# Fitting an antibody to Immunity protein 53

How does an antibody grip a surface where oily side chains lie beside charged ones? It must cover the nonpolar groups closely without cutting the charges off from water or a partner. This is the problem posed by our site on Immunity protein 53 from Actinomycetes, whose sequence here may be a single domain. The binder is an antibody Fv, numbered sequentially along each chain.

Target: MNAESITELLRAVGIPNGIVSIGVEADNTWCLLRDSDGDGWEVFWREQGNRYDWARFTSETVACHYLFGRLTWSQVVRGVVGVLEQGERGVVDEAVRRQG

Starting design: VH: QVQLVQSGAEVKKPGASVKVSCKASGYTFDNDVIHWVRQAPGQGLEWMGWIIIYNGKTNYTQMFQGRVTMTRDTSISTAYMEVSRLRSDDTAVYYCAREHMFPFGKFHLDVWGKGTTVTVSS VL: QSALTQPPSASGSPGQSVTISCTGTSSDIGILLFVSWYQQHPGKAPKLMIYEASKRPSGVPDRFSGSKSGNTASLTVSGLQAEDEADYYCSSYVYGGKPVFGGGTKLTVL

Predicted structure:
């Protein structure tokens, strides 16, 4: 998984291309940017010019997995992605508890 | 700048249906989850359901399952909520509210419509 | 069944501090994981005051603070002012992707 493939993989799990901005900072997106020195990667949500949940990684692959996991997790919590059958509890309930 | 504009007040008879609209302006609508929350006179807030705008998937509270339909039209940045088989105890103010689809775990309704009063009386 | 319990009322004099509690009534873990607080004046829509248990949106005074411990979330209003008289609701995520609201607390400024 890399910056070229991440948006298509996110779409496959129900996350639209417009929620992620690769290489360009944009409002109302999760931004994935190479930093100015060219040896790191930044991930954050941008809204009204503010950056939220900013994180930096030295590896493109790690940054991409972080972003993918973060966005896919939101869909798991909503019950629209996962392996749970109706009436089951477990993975989603446990993961929600651990985020606190 | 960012706001949700709801349709006007409705007066209905028992057994009728009502459809309330919620138009987003000042931002990109497609990445939202729109929640519908109602408040009967003198009562607290009651969550009815949500719709994910990107794909149209819905989740309704059990009480409204089979009576409520939430839809959207992304071409005009508008969400809709329809309640059928209205009863007098459906008299309430109906709010739409925005949750960002992101970030995860930050469930919060940061933008609210002004509410739509629905009165059900014979 | 997973409900959030708030006291029905709270009161304080101007300049005092008031704390409103929000307690999970379910044994389900995580009901307070991402608590938010809403202020509602009569005839108005609710307004987000606190999200993620303790964060303030832009434009909310710092005299509003939130915390969470165990199965209880708290909203504290310090330096109480007349305009703080309103209804206050906690809300959080419930198992199965459905939010829930507490029953509300009417805050009276004496």
């Amino acid at each position: 998984m890399n910056a070229e493939s991440i948006t298509e993989l996110l779409r496959a799990v129900g996350i639209p291309n417009g929620i992620v901005s690769i290489g360009v900072e944009a409002d109302n997106t999760w931004c994935l940017l190479r930093d100015s020195d060219g040896d790191g990667w930044e991930v954050f949500w941008r809204e009204q010019g503010n950056r939220y949940d900013w994180a930096r990684f030295t590896s493109e692959t790690v940054a991409c997995h972080y972003l993918f996991g973060r966005l896919t997790w939101s869909q798991v919590v909503r019950g629209v992605v996962g392996v749970l059958e109706q009436g089951e509890r477990g993975v989603v309930d446990e993961a929600v508890r651990r985020q606190g | 700048q960012v706001q949700l504009v709801q349709s006007g007040a409705e007066v209905k008879k028992p057994g009728a249906s009502v459809k309330v609209s919620c138009k987003a302006s000042g931002y990109t609508f497609d990445n939202d989850v729109i929640h519908w929350v109602r408040q009967a006179p003198g009562q607290g807030l009651e969550w009815m359901g949500w719709i994910i705008i990107y794909n149209g998937k819905t989740n309704y509270t059990q009480m409204f399952q089979g009576r409520v339909t939430m839809t959207r039209d992304t071409s005009i940045s508008t969400a809709y909520m329809e309640v059928s088989r209205l009863r007098s105890d459906d008299t309430a103010v109906y709010y739409c509210a925005r949750e960002h689809m992101f970030p995860f775990g930050k469930f919060h309704l940061d933008v609210w419509g002004k509410g739509t009063t629905v009165t059900v009386s014979s | 069944q997973s409900a959030l319990t708030q006291p029905p009322s709270a009161s304080g004099s101007p300049g005092q501090s008031v704390t409103i509690s929000c307690t999970g009534t379910s044994s389900d873990i995580g009901i307070l994981l991402f608590v938010s607080w809403y202020q509602q004046h009569p005839g108005k829509a609710p307004k987000l005051m606190i999200y993620e248990a303790s964060k303030r949106p832009s434009g909310v005074p710092d005299r509003f603070s939130g915390s969470k411990s165990g199965n209880t979330a708290s909203l504290t209003v310090s330096g109480l002012q007349a305009e703080d008289e309103a209804d206050y609701y906690c809300s959080s995520y419930v198992y199965g992707g459905k939010p829930v609201f507490g029953g509300g607390t009417k805050l009276t400024v004496l």

All structures and binding effects here come from calculation, not experiment.

At the start, heavy-chain CDR-H3 supplies much of the interface. Its F102 lies against target I15, I19 and L71, while its R98, E99 and K106 form salt bridges with target E47, R78 and D53, respectively. Each variant is built on the best design so far and compared with it, and only improvements are carried forward.

## 1. Light-chain G30E + L33M

Neither CDR-L1 position has a steady contact with the target. The changes are predicted to be tolerated, with no gain. The new residues make no lasting contact either, which probably explains the indifference.

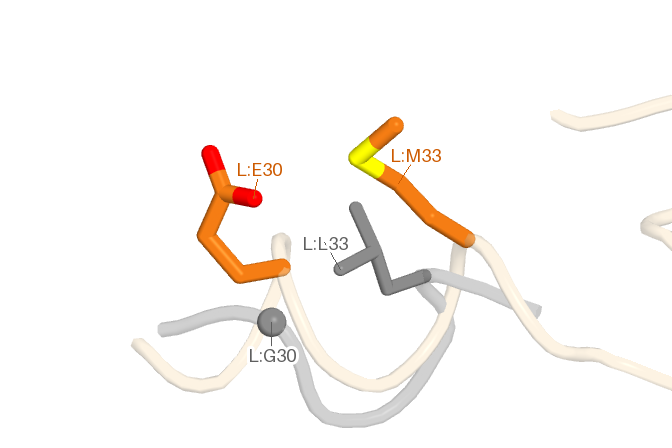
Light-chain G30E + L33M, with old side chains gray and new ones orange; target residues, blue in other close-ups, are too distant to appear. In every panel, a dashed line is a polar contact in that particular model; only those that persist from model to model count as bonds in the text.

## 2. Heavy-chain F104P

F104, in CDR-H3, only grazes target R70 and S74. With proline there, the design ranks far better and becomes the best design so far.

The antibody shifts, P104 settles against target W30, W45 and D53, and heavy-chain K106 reaches target S74, though heavy-chain N31 and F102 release target I19 and L71, respectively. Proline restricts the backbone and stacks well on aromatic rings, so it plausibly both shapes the loop and fits the tryptophans. A smaller residue can make more useful contact.

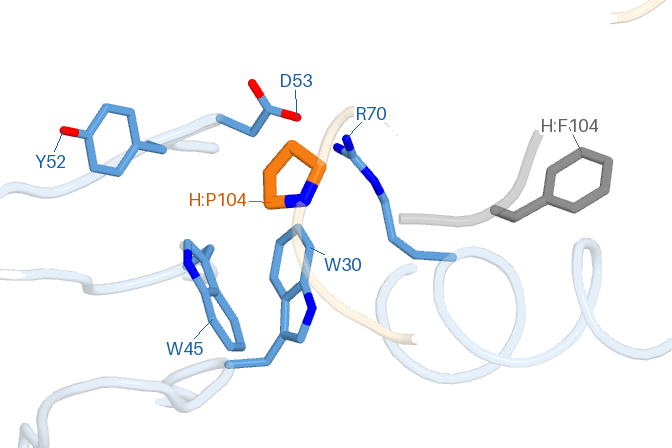
Heavy-chain F104P with target W30, W45, Y52, D53 and R70, the old binder laid onto the new pose.

## 3. Heavy-chain I52F + E99Y + F102I

I52, in CDR-H2, brushes target R78 and V80, and E99 pairs with that arginine. F102 covers target I15, P16 and I19 and has a backbone hydrogen bond to target W30. The variant is a poorer predicted binder.

In a shifted pose, F52 meets target G14 and V80, Y99 trades the salt bridge for packing and a backbone hydrogen bond, and I102 moves to target I19, W45 and L71. Heavy-chain F107 loses target S74 and R78. Losing either the charge pair or the ring at 102 could be responsible.

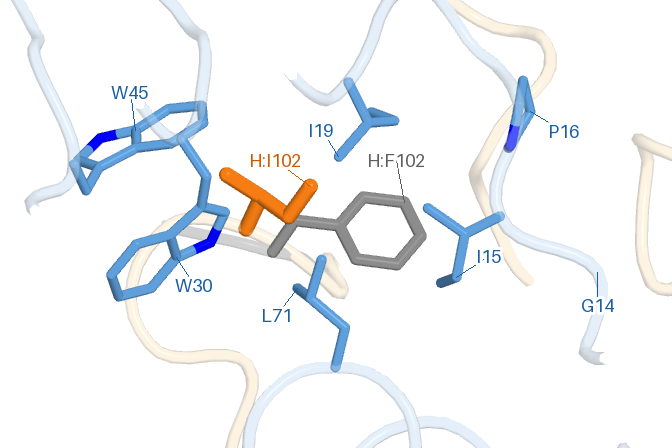
Heavy-chain F102I among target I15, P16, I19, W30, W45 and L71.

## 4. Heavy-chain Y54V + F102W

Y54, in CDR-H2, rests on target P16, which F102 also covers. This pair scores below the best design so far. W102 keeps the phenylalanine's contacts, but V54 has no steady partner. Valine may be too short, although a cost from the bulkier tryptophan cannot be excluded.

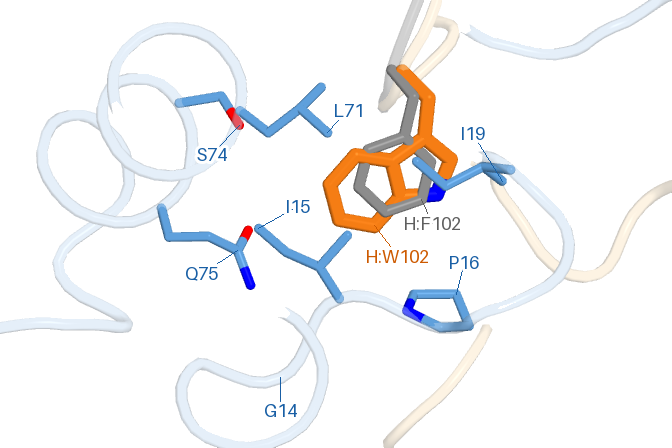
Heavy-chain F102W near target I15, P16, I19 and L71.

## 5. Heavy-chain Y54R, light-chain Y95F + G96A

Heavy-chain Y54 lies on target P16. In CDR-L3, light-chain Y95 skims target V76, and G96 skims target V77 and R78. The variant ranks about the same and is set aside.

R54 still packs on the proline, F95 has no steady contact, and A96 just reaches target V77. Arginine's long side chain can apparently stand in for the ring.

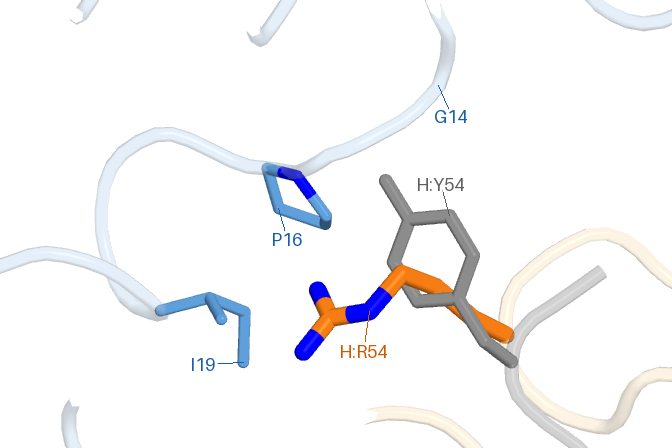
Heavy-chain Y54R beside target G14, P16 and I19.

## 6. Heavy-chain K57I, light-chain Y95L

Heavy-chain K57, in CDR-H2, leans on target V80, while light-chain Y95 hardly reaches target V76. The variant is predicted to bind more tightly, and both changes are kept.

L95 packs on target V77, whereas I57 merely grazes target Q99. Heavy-chain T28 gains a hydrogen bond to target N28, and heavy-chain H100 and M101 engage target R78. Leucine against valine is a good nonpolar match and a plausible source of the gain, but neither change is tested alone.

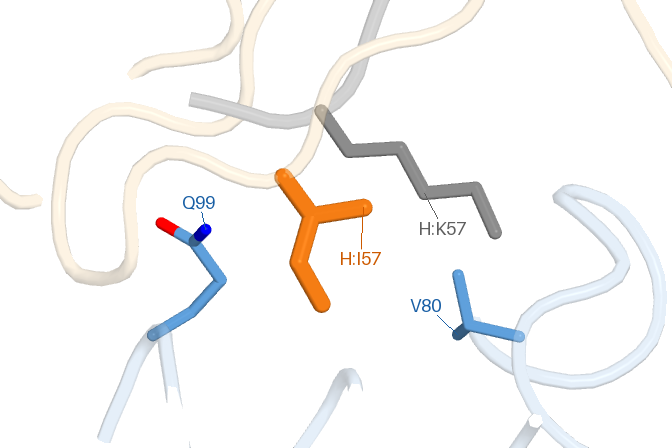
Heavy-chain K57I with target V80 and Q99.

## 7. Heavy-chain I57R + P104F, light-chain G97A

Heavy-chain I57 is near target Q99, and P104 sits on target W30, W45 and D53. Light-chain G97 shares a backbone-to-backbone hydrogen bond with target V77. The combination is predicted to be severely damaging.

R57 packs on target V80, but F104 only brushes target S74 and A97 loses the hydrogen bond. Variant 2 makes the missing proline a strong suspect, and the alanine may add to the cost.

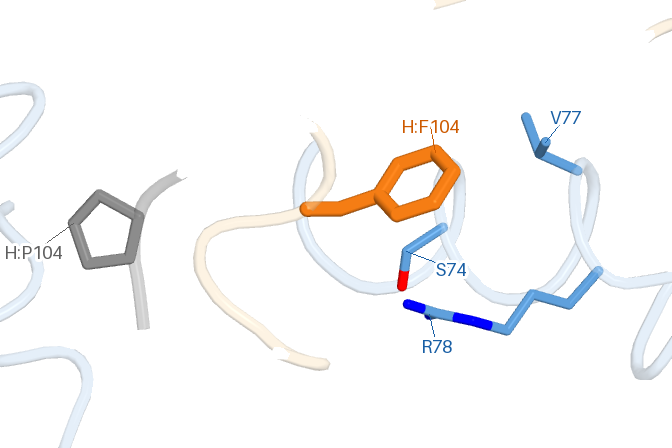
Heavy-chain P104F with target S74, V77 and R78, the old binder laid onto the new pose.

## 8. Heavy-chain D30T + I57K + P104F

D30, in CDR-H1, has no steady contact, I57 grazes target Q99, and P104 covers the target tryptophans. The result ranks far worse. T30 and F104 find no stable partner, and K57 scarcely meets target V80. Light-chain G97 is intact this time, which strengthens the case that losing proline is costly in itself.

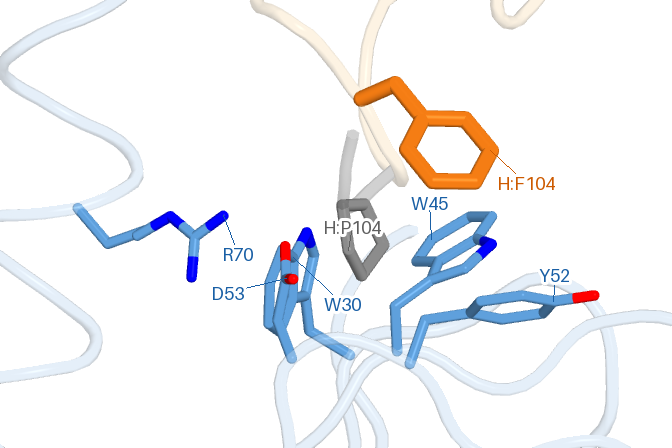
Heavy-chain P104F with target W30, W45, Y52, D53 and R70.

## 9. Heavy-chain Y54H + F102I, light-chain G96V

Heavy-chain Y54 and F102 cover the patch around target P16. In the best design so far, light-chain G96 bonds to the backbone of target V77 through its own backbone. The variant is a much poorer predicted binder. Its placement on the target is too uncertain to read contacts from, so the cause remains open.

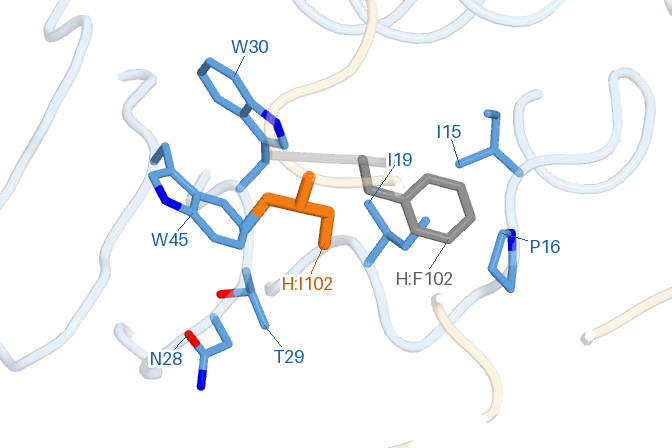
Heavy-chain F102I with target I15, P16, I19, W30 and W45.

## 10. Heavy-chain P103S, light-chain I29V

Heavy-chain P103, in CDR-H3, lies against target W45, while light-chain I29, in CDR-L1, has no steady contact. Together the changes score below the best design so far.

S103 still meets the tryptophan and V29 remains uninvolved, though heavy-chain T28 loses its hydrogen bond. Serine may leave the loop too flexible, but the contacts do not settle this.

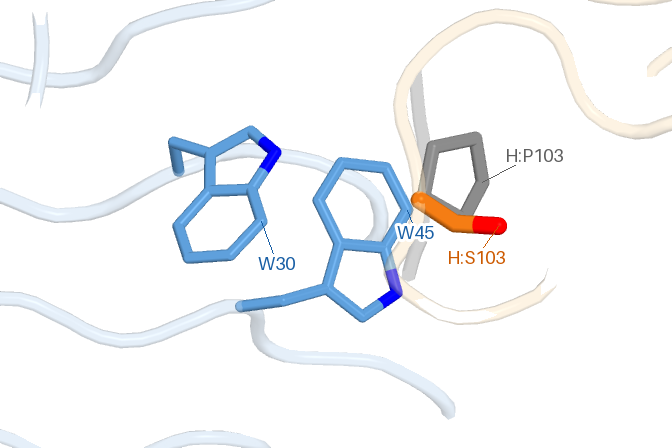
Heavy-chain P103S beside target W30 and W45.

## 11. Heavy-chain Y54D + F102I

Both aromatic residues pack on target P16, with F102 extending to target I15 and I19. The variant is predicted to bind far more weakly.

The pose moves. D54 stays on the proline, an unfavorable setting for a charge with so short a side chain. I102 touches target I19, N28 and W45 but lacks the bond to target W30, and heavy-chain P104 leaves target W45. Every variant with I102 so far ranks worse, always alongside other changes.

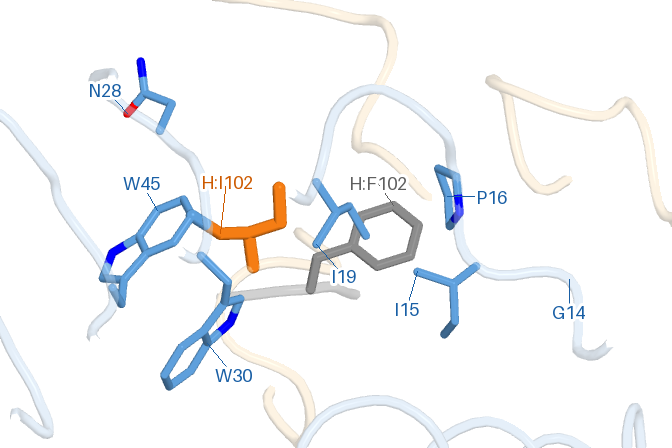
Heavy-chain F102I near target I15, P16, I19, N28, W30 and W45.

## 12. Heavy-chain K106E

K106, in CDR-H3, packs against target S74. Reversing its charge is predicted to be damaging.

E106 hydrogen-bonds to the serine, but the pose shifts and heavy-chain F102 loses its bond to target W30. Repulsion from target D53, the lysine's partner in the starting design, may contribute. A new hydrogen bond does not guarantee a better design.

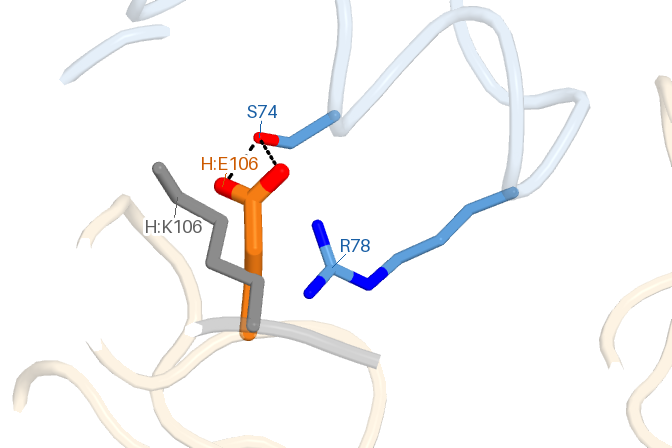
Heavy-chain K106E with target S74 and R78.

## 13. Light-chain G97L

G97 holds target V77 through a backbone hydrogen bond. The leucine variant scores far below the best design so far.

The bond disappears, and L97 only skims target V76, V77 and G79. Alanine also loses this bond in variant 7, suggesting that the close approach needs glycine's small size or backbone freedom.

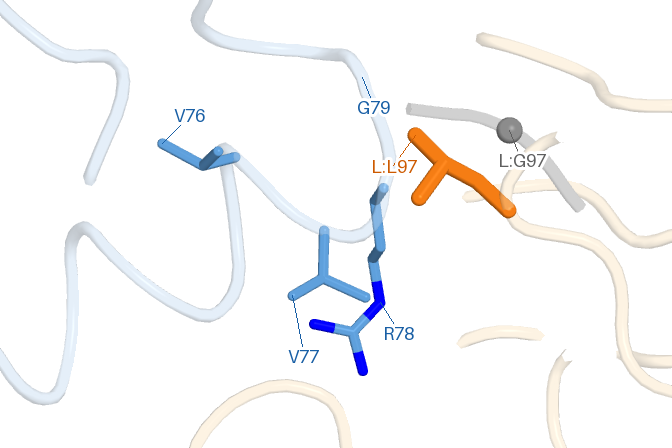
Light-chain G97L beside target V76, V77, R78 and G79.

## 14. Heavy-chain I57L

I57 makes only glancing contact with target Q99. Leucine ranks about equally and is not adopted. It just grazes target V80, so side-chain branching seems to matter little at this edge.

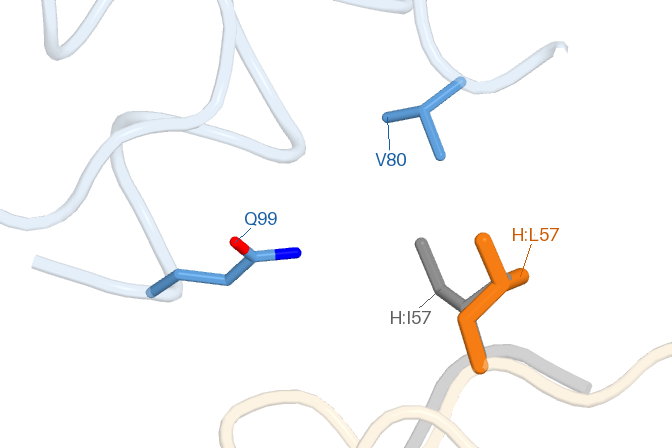
Heavy-chain I57L with target V80 and Q99.

## 15. Heavy-chain N55S

N55, in CDR-H2, has no steady partner on the target. Serine is predicted to be tolerated, without benefit. It has no partner either, as expected for a small polar residue outside the contact area.

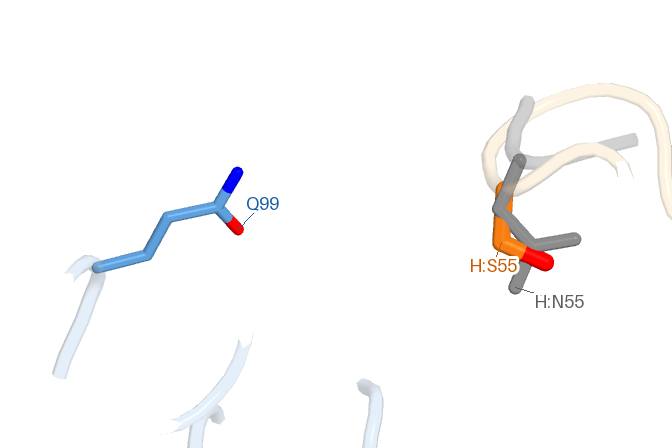
Heavy-chain N55S with target Q99.

## 16. Heavy-chain Y27H + N55R, light-chain Y93F

Heavy-chain Y27, in CDR-H1, brushes target E47, and N55 has no steady contact. Light-chain Y93, in CDR-L3, packs on target V77. The variant scores about level and is not kept.

In a shifted pose, R55 hydrogen-bonds to the backbone of target V80 and neighboring CDR-H2 residues gain packing. However, H27 and F93 lose contact, and heavy-chain H100 and M101 release target R78. Gains and losses may cancel.

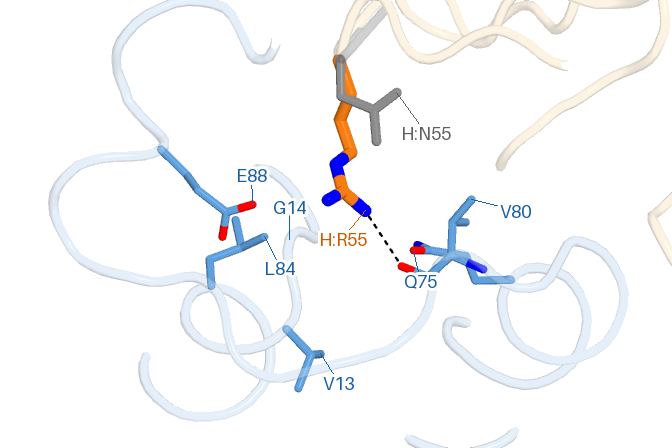
Heavy-chain N55R with target G14, Q75 and V80, the old binder laid onto the new pose.

## 17. Heavy-chain T28N + N31Y + G105S

In CDR-H1, T28 hydrogen-bonds to target N28, and N31 lightly touches target I19, N28 and W45. G105, in CDR-H3, has no steady contact. The combination is predicted to be advantageous and is kept.

Y31 packs on target P16 and I19, while heavy-chain N28 and S105 have no steady partners. The hydrogen bonds from heavy-chain positions 28 and 100 are lost. The ring's cover of the nonpolar patch may outweigh them, though no variant isolates it.

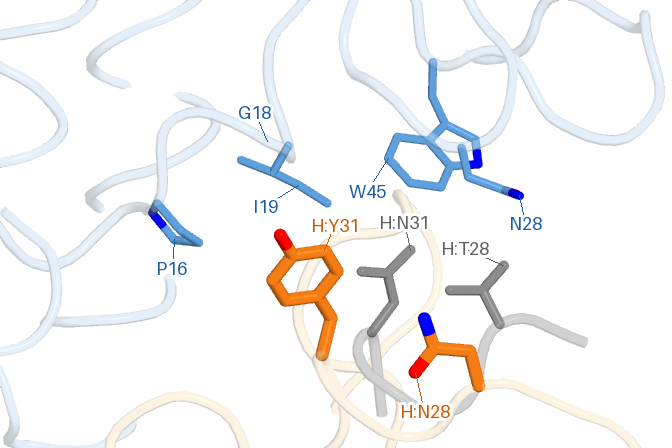
Heavy-chain N31Y + T28N with target P16, G18, I19, N28 and W45.

## What this target wants

Variant 17 is the best overall. It has a confidently modelled interface and ranks far better than the start, carrying heavy-chain T28N + N31Y + K57I + F104P + G105S and light-chain Y95L.

Final design: VH: QVQLVQSGAEVKKPGASVKVSCKASGYNFDYDVIHWVRQAPGQGLEWMGWIIIYNGITNYTQMFQGRVTMTRDTSISTAYMEVSRLRSDDTAVYYCAREHMFPPSKFHLDVWGKGTTVTVSS VL: QSALTQPPSASGSPGQSVTISCTGTSSDIGILLFVSWYQQHPGKAPKLMIYEASKRPSGVPDRFSGSKSGNTASLTVSGLQAEDEADYYCSSYVLGGKPVFGGGTKLTVL

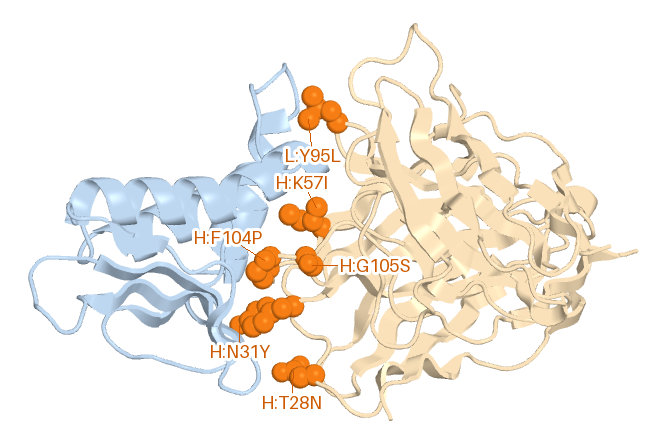
The final complex, with the target pale blue, the binder pale orange and the changed side chains as orange spheres.

The predictions most clearly favor proline at heavy-chain 104, against target W30 and W45, and glycine at light-chain 97, bonded to the backbone of target V77. Phenylalanine at the first position and leucine at the second carry large predicted penalties. They also favor lysine over glutamate at heavy-chain 106.

With less certainty, because the changes come in groups, they favor nonpolar cover for target I15, P16 and I19 from heavy-chain Y31, Y54 and F102. They also lean toward heavy-chain P103 on target W45, heavy-chain E99 opposite target R78, and light-chain L95 and G96 against target V77. Heavy-chain M101 and F107 and light-chain F34 add packing along the target helix, but are never varied.

Isoleucine at heavy-chain 102 and short side chains at heavy-chain 54 appear only in poorer predicted binders and seem best avoided. Heavy-chain 55 and 57 and light-chain 30 and 33 look more forgiving.